Scientist: The target is methylglyoxal synthase from Cellvibrio japonicus.

Target sequence: MEYKQSPLPANKAIALVAHDNKKQDLLAWCRKHLDALRHHQLMATGTTGALIERETGLAIHKLISGPLGGDQQVGALITEGKVDMLVFFWDPFEPMPHDPDVKALLRIAAVWNIPVACNQVSADFMVASPCFSTPVERLIPDYAAYMARRAQGN

Starting minibinder: GSEYVNSPDGIAKRKILLELLRNLRRSMRRFIKALDESPNEFIMDDDIQELLFEFNYYQVKFFRNLEEWFGDDAEIVLEYLEDIYLNE

A model of the two together, with the target as the first chain:
Amino acid sequence: MEYKQSPLPANKAIALVAHDNKKQDLLAWCRKHLDALRHHQLMATGTTGALIERETGLAIHKLISGPLGGDQQVGALITEGKVDMLVFFWDPFEPMPHDPDVKALLRIAAVWNIPVACNQVSADFMVASPCFSTPVERLIPDYAAYMARRAQGN
Amino acid sequence: GSEYVNSPDGIAKRKILLELLRNLRRSMRRFIKALDESPNEFIMDDDIQELLFEFNYYQVKFFRNLEEWFGDDAEIVLEYLEDIYLNE
Repeated sequence: MEYKQSPLPANKAIALVAHDNKKQDLLAWCRKHLDALRHHQLMATGTTGALIERETGLAIHKLISGPLGGDQQVGALITEGKVDMLVFFWDPFEPMPHDPDVKALLRIAAVWNIPVACNQVSADFMVASPCFSTPVERLIPDYAAYMARRAQGN
Repeated sequence: GSEYVNSPDGIAKRKILLELLRNLRRSMRRFIKALDESPNEFIMDDDIQELLFEFNYYQVKFFRNLEEWFGDDAEIVLEYLEDIYLNE
């Protein structure tokens, strides 16, 4: 696999995602860190975004919501380099309907080398890091080069 | 607007998006299955990378086209398509 530089900016695009029974935990985290979060570009799945915006006043770009949830759109945005951090409060005790989507989203975030927090303590560590508000060096797969090489090597 | 969604062009594009959604979900399942297979089964790292990139291709193509073609109506179209997919 070939890799290329794609640094994260100081002003980060942050995706906020929570399963239904974790939305209040995500909201509480947002309340705790309002001052830090207001300096970043926040996005969230539609119902989560509406809840956070209503309860905190944070500016939230609301992503598309559907019966299958918004996890696939977040994954697409990560792949496109439009998400710099993922706060994803999924429920480890609620399998089946979300399990493949959770695995897929976490794997995509790891491949594209963005910081991920799946619980309150990890998300607190993100905000406490000097990296939260500074540029961060990042290596990502060179997807275009990989696909071009695969097409030639048919 | 919502008038475009039900226009002949809008209907044709919804059919294309439904096939992209099917391919997105299929490629996702293949990728996740490859990750969940028994340690006693052989899978090359390149094979897993190819499955992931195929999944990412359909994921990006579906949402780019959905937003480009339907703009403010993208959420209504997504709900409609996912409802069809879930009832198949």

All structures and outcomes here are computed predictions, not experimental measurements.

What happens with the binder mutations I32Y and E79Y?

Colleague: I32 rests against the target's K103 and A104, while E79 has no lasting partner. The prediction is about level, so the starting design stays. Y32 touches target P100 and A104 and hydrogen-bonds to D101, but Y79 only grazes P67. Losses elsewhere, including binder E50's salt bridge to target R150, may offset the new bond.

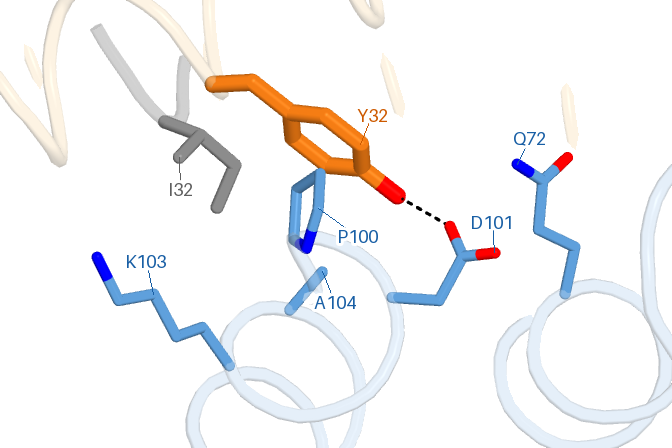
I32Y near target P100, D101, K103 and A104, with the old side chain gray, the new one orange and target residues blue. These views use one predicted model apiece and draw its polar contacts as dashes; some don't hold up in repeat predictions, and the text doesn't count them.

Scientist: What about F53Y, A74V, E75S and E82V?

Colleague: F53 lies against target M1, Y143 and Y146. A74 grazes target I64, E75 touches it, and E82 contacts G66 through L68, bonding to L68's backbone. This design comes out behind in the prediction. Y53 trades M1 and Y146 for M147, and V82 loses the backbone bond. Either could contribute, as could binder Q59's separation from target Q72.

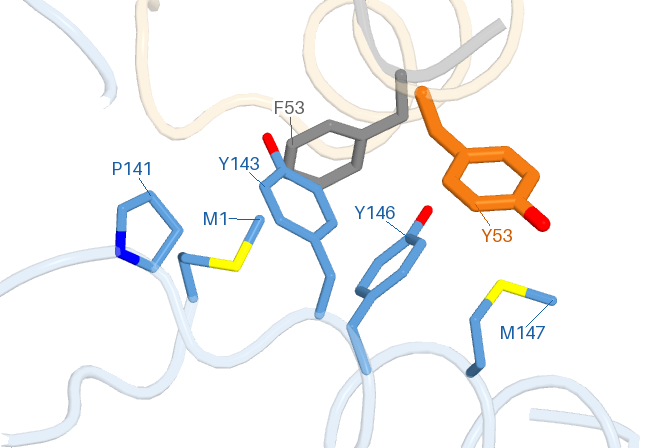
F53Y beside target M1, Y143, Y146 and M147.

Scientist: How do F55V and Q59H fare?

Colleague: F55 contacts target Q72, A104 and I108. Q59 sits against target Q72, G75 and A76, hydrogen-bonding to Q72's side chain and the backbones of Q72 and A76. The predicted loss is large. The binder can no longer be placed reliably, so its new contacts are uncertain. Shrinking a hydrophobic side chain while replacing a hydrogen-bonding amide may remove central anchors.

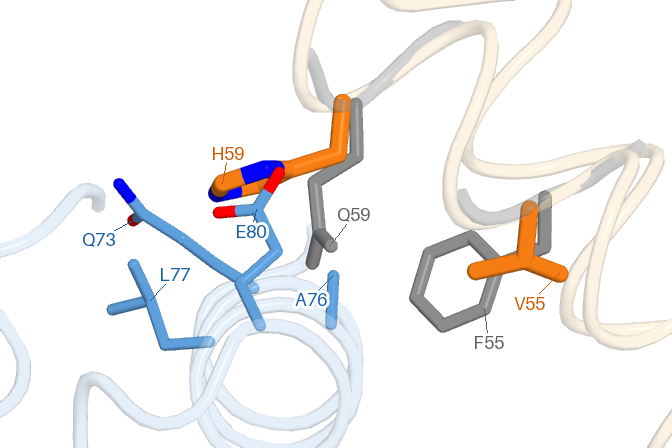
Q59H and F55V, with the old binder overlaid on the new pose, near target Q73, A76, L77 and E80.

Scientist: And E75Q with L78F?

Colleague: Both original residues, in the binder's fourth helix, touch target I64. The pair is predicted to strengthen binding and gives the best design so far. Both keep I64, while Q75 adds a hydrogen bond to target S65's backbone and F78 reaches L68 and G69. Together they seem to hold this loop more fully.

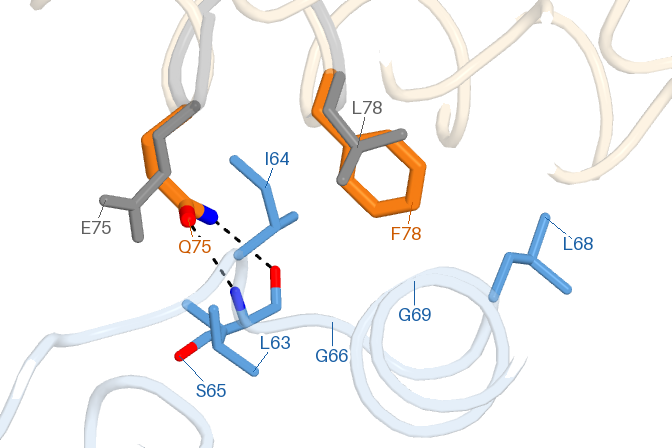
L78F and E75Q against target I64, S65, L68 and G69.

Scientist: Building on that, what do F31K and A74F do?

Colleague: F31, in the second helix, leans on target R107, and A74 brushes target I64. The calculation strongly disfavors the combination. F74 settles against I64, but K31 brings a positive charge close to R107. Repulsion is a likely cause, although neither mutation appears alone.

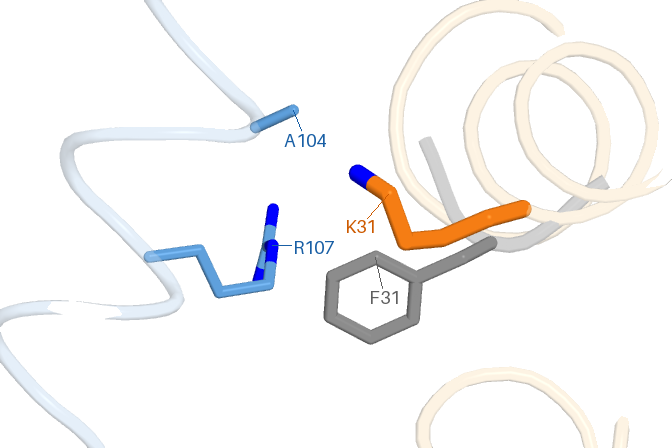
F31K beside target A104 and R107.

Scientist: Suppose the mutations are R25M, Q75E, I76D and F78M.

Colleague: R25 forms a salt bridge with target D101, Q75 and F78 hold the target loop around I64, and I76 has no regular partner. This probably comes out behind the best design so far, which is kept. E75 still bonds to target S65, and D76 remains unengaged. M25 cannot form the salt bridge and M78 misses target G69, which might explain a loss.

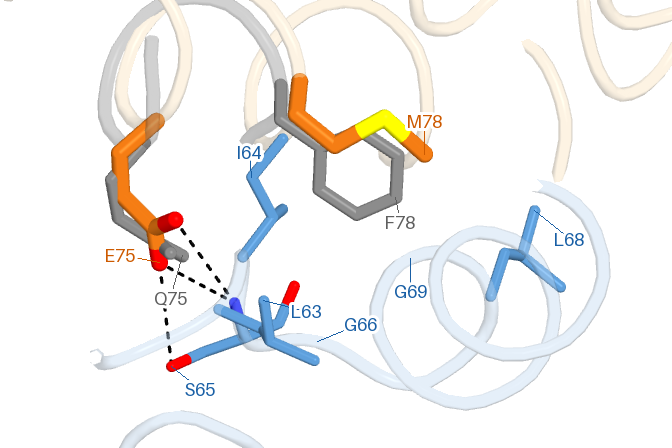
Q75E and F78M along target I64, S65, L68 and G69.

Scientist: What of F53L, F55N, V60Y and F63Y, all in the third helix?

Colleague: On the target, F53 touches M1, Y143 and Y146, and F55 touches A104 and I108. V60 meets A76, T79 and E80, while F63 covers G69, Q72, Q73 and A76. The design falls far behind in the prediction, and the binder shifts. Of the target's residues, L53 reaches only M147, Y63 keeps only Q73, and Y60 skims E80, while N55 loses contact. Changing so much of this face probably spoils its fit.

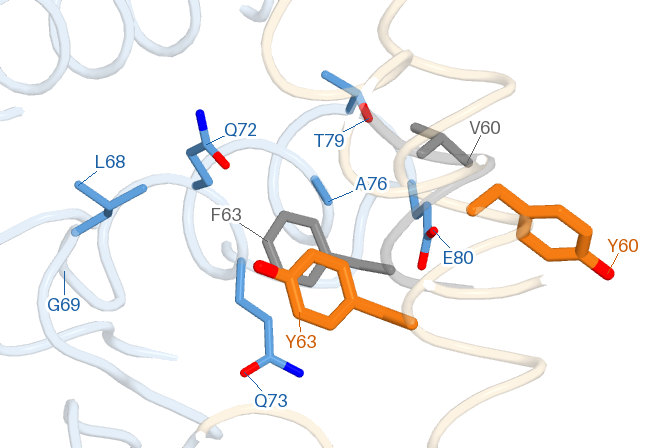
F63Y and V60Y facing target Q72, Q73, A76, T79 and E80.

Scientist: How about I32Y, F53W, F55M and Q75N?

Colleague: I32 contacts target P100, K103 and A104, F53 and F55 sit as just described, and Q75 bonds to target S65. These mutations are predicted to weaken binding. W53 reaches further, adding target V111, W112 and P141, Y32 bonds to Q72 and D101, and N75 keeps the backbone bond. However, M55 hardly meets A104 and I108, and binder R25 loses its salt bridge. Those losses may outweigh the added contacts.

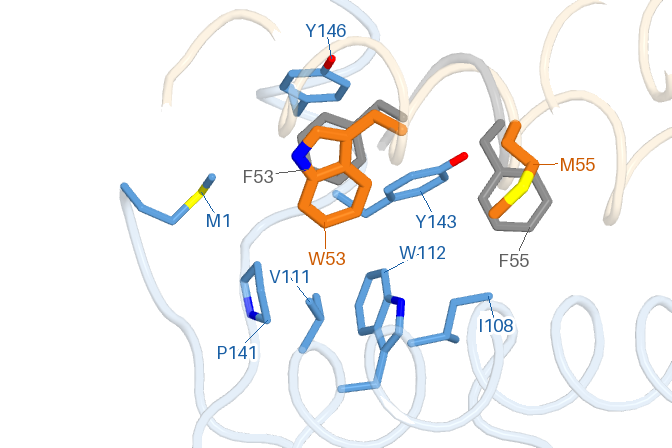
F53W and F55M among target M1, I108, V111, W112, Y143 and Y146.

Scientist: What if two acids exchange lengths, as D46E and E50D?

Colleague: D46 grazes target Y146, and E50 forms a salt bridge with target R150. There is a slight predicted gain, and both mutations carry forward. Both acids now pair with R150, and D50 also hydrogen-bonds to Y146. Since the charge is unchanged, better placement is the likely benefit.

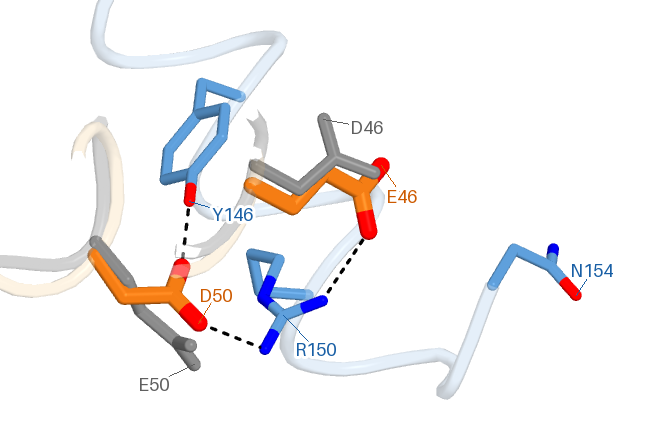
E50D and D46E near target Y146 and R150.

Scientist: Where do N56P and E67I leave things?

Colleague: N56 touches target T79, and E67 hydrogen-bonds to target Q73. The calculation finds little difference, so neither is kept. P56 adds target I108 and W112, while I67 gives up the bond and touches I64. The added nonpolar contact may be balanced by that lost bond and proline's tendency to strain helices.

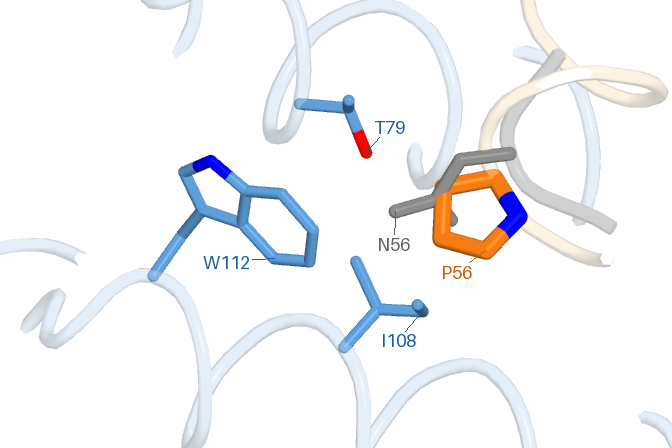
N56P beside target T79, I108 and W112.

Scientist: And R64K with E67M?

Colleague: R64 makes a salt bridge with target E80, and E67 has its bond to target Q73. The predicted result is essentially unchanged, and the best design so far stands. K64 scarcely reaches E80, and M67 rests on target I64. Those polar links may be dispensable, or the new packing may compensate.

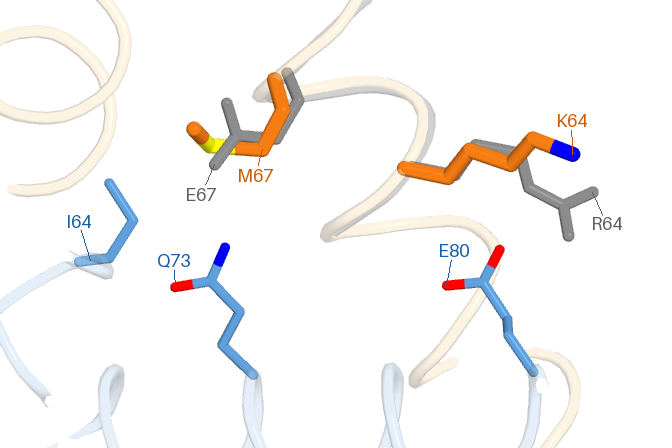
E67M and R64K near target I64, Q73 and E80.

Scientist: What comes of R14K, F31W, L52F and N56L?

Colleague: R14 has no persistent partner, while F31, L52 and N56 touch target R107, V111 and T79, respectively. The calculation favors this set, making it the best design so far. K14 stays unengaged. The others keep their partners, with W31 adding target A104, F52 adding I108, and L56 adding I108 and W112. Fuller coverage of this hydrophobic patch plausibly helps, though no single mutation can take the credit.

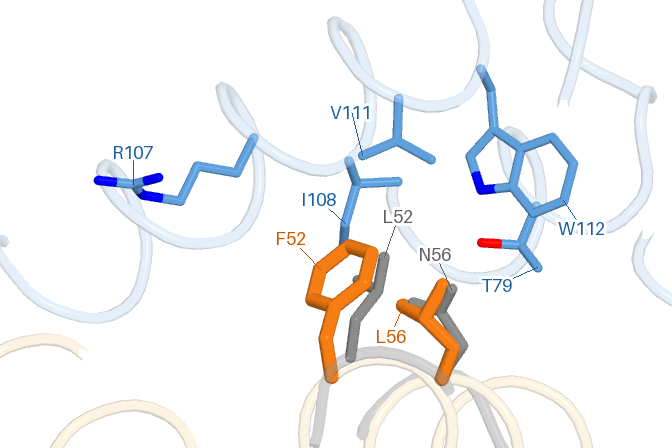
N56L and L52F against target T79, I108, V111 and W112.

Scientist: From there, what about Q49R and V60M?

Colleague: Q49 touches target M1, and V60 nestles among target A76, T79 and E80. The result is a predicted loss. R49 retains M1, but M60 keeps only E80, and binder Q59 loses its bonds to the target backbone. A longer side chain at position 60 may fit poorly and disturb its neighbor.

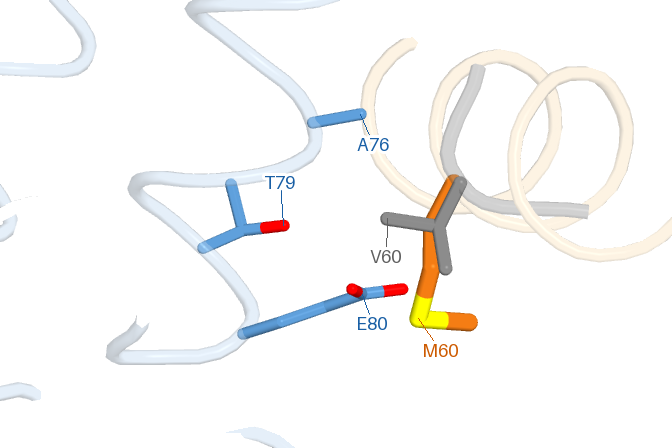
V60M beside target A76, T79 and E80.

Scientist: How does a design with D36L and F63H compare?

Colleague: D36 forms a salt bridge with target K103, and F63 spans target G69, Q72, Q73 and A76. It is disfavored by the calculation. L36 only brushes K103, and H63 gains a bond to Q73's backbone but loses G69. That bond apparently cannot make up for the lost charge pair and the more hydrophobic ring.

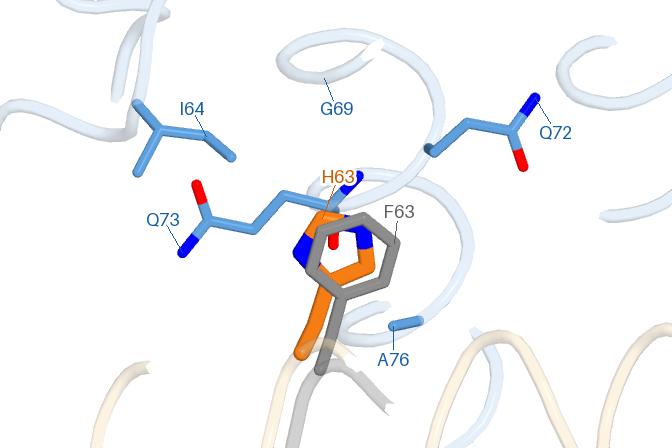
F63H near target G69, Q72, Q73 and A76.

Scientist: What happens with L24S, L35E, Y57L and V60W?

Colleague: L24 and Y57 lightly touch target Q72 and Y143, respectively. L35 lies on target R107, and V60 sits among A76, T79 and E80. Binding is predicted to weaken. S24 loses contact, although E35 forms salt bridges with target K103 and R107, and L57 engages Y143 and M147. W60 bonds to E80 but leaves A76 and T79, and binder Q59 loses its bond to Q72's backbone. Bulk at position 60 is again a suspect.

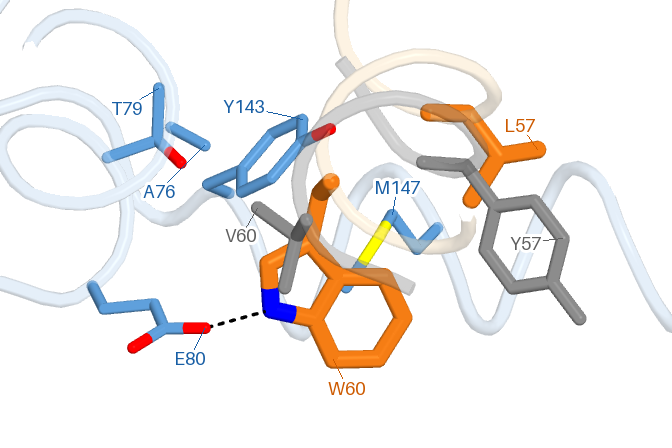
V60W and Y57L near target A76, T79, E80, Y143 and M147.

Scientist: And Q49A, F55K, L56T and Y57L?

Colleague: On the target, Q49 touches M1, F55 touches A104, L56 meets T79, I108 and W112, and Y57 skims Y143. The prediction puts this design behind. A49 loses M1, K55 merely grazes I108, T56 trades I108 for Y143, and L57 again engages Y143 and M147. Charged and polar replacements probably suit the hydrophobic patch less well.

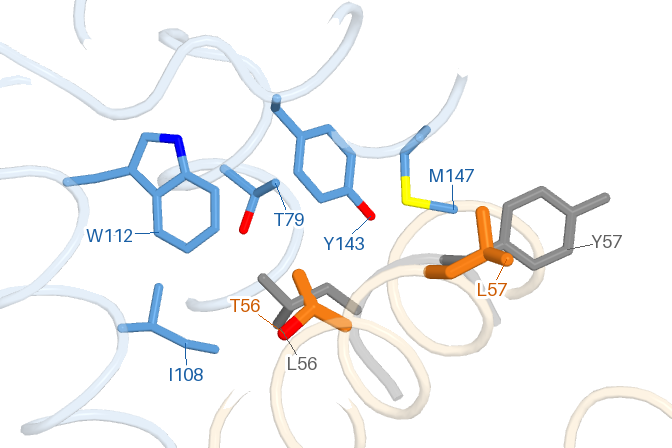
L56T and Y57L beside target T79, I108, W112, Y143 and M147.

Scientist: Which design is best overall?

Colleague: It carries R14K, F31W, D46E, E50D, L52F, N56L, E75Q and L78F. It comes out far ahead of the start in the prediction, with a confidently modelled interface.

Its sequence is: GSEYVNSPDGIAKKKILLELLRNLRRSMRRWIKALDESPNEFIMDEDIQDLFFEFLYYQVKFFRNLEEWFGDDAQIVFEYLEDIYLNE

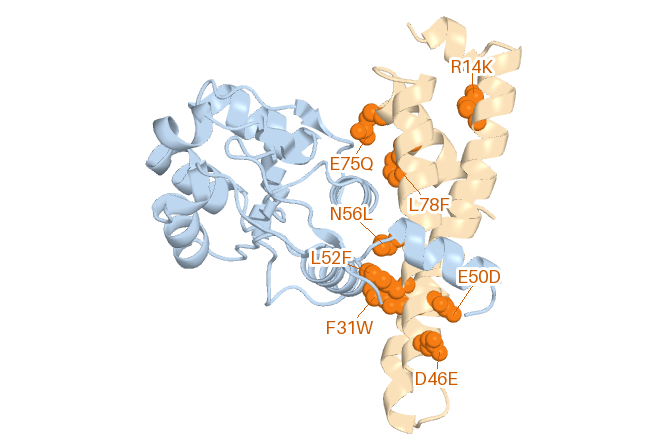
The whole final complex, with the target pale blue, the binder pale orange and side chains that differ from the start as orange spheres.

Scientist: So what does this target want from a binder?

Colleague: The predictions favor a largely hydrophobic face on the binder's third helix. F52, F55 and L56 cover target A104, I108, V111 and W112, while binder F53 meets target M1, Y143 and Y146. Along the target helix from G69 to E80, they favor a hydrogen-bonding glutamine at binder position 59, a compact valine at 60 and phenylalanine at 63.

Around that core, they favor an aromatic residue at binder position 31 against target R107, and a hydrogen-bonding side chain at 75 with phenylalanine at 78 along the target's I64 loop. Acids at binder positions 46 and 50 suit the area around target Y146 and R150, although their salt bridges are not evident in the final model. Binder D36 pairs with target K103, while positions 64 and 67 appear more tolerant.

The calculation disfavors designs with lysine at binder position 31, bulk at 60, or replacements for the phenylalanines at 53, 55 and 63. Because the mutations come in groups, each of these preferences is an inference. Extra contacts alone do not ensure a predicted gain, especially when central packing or Q59's backbone bonds are lost in exchange.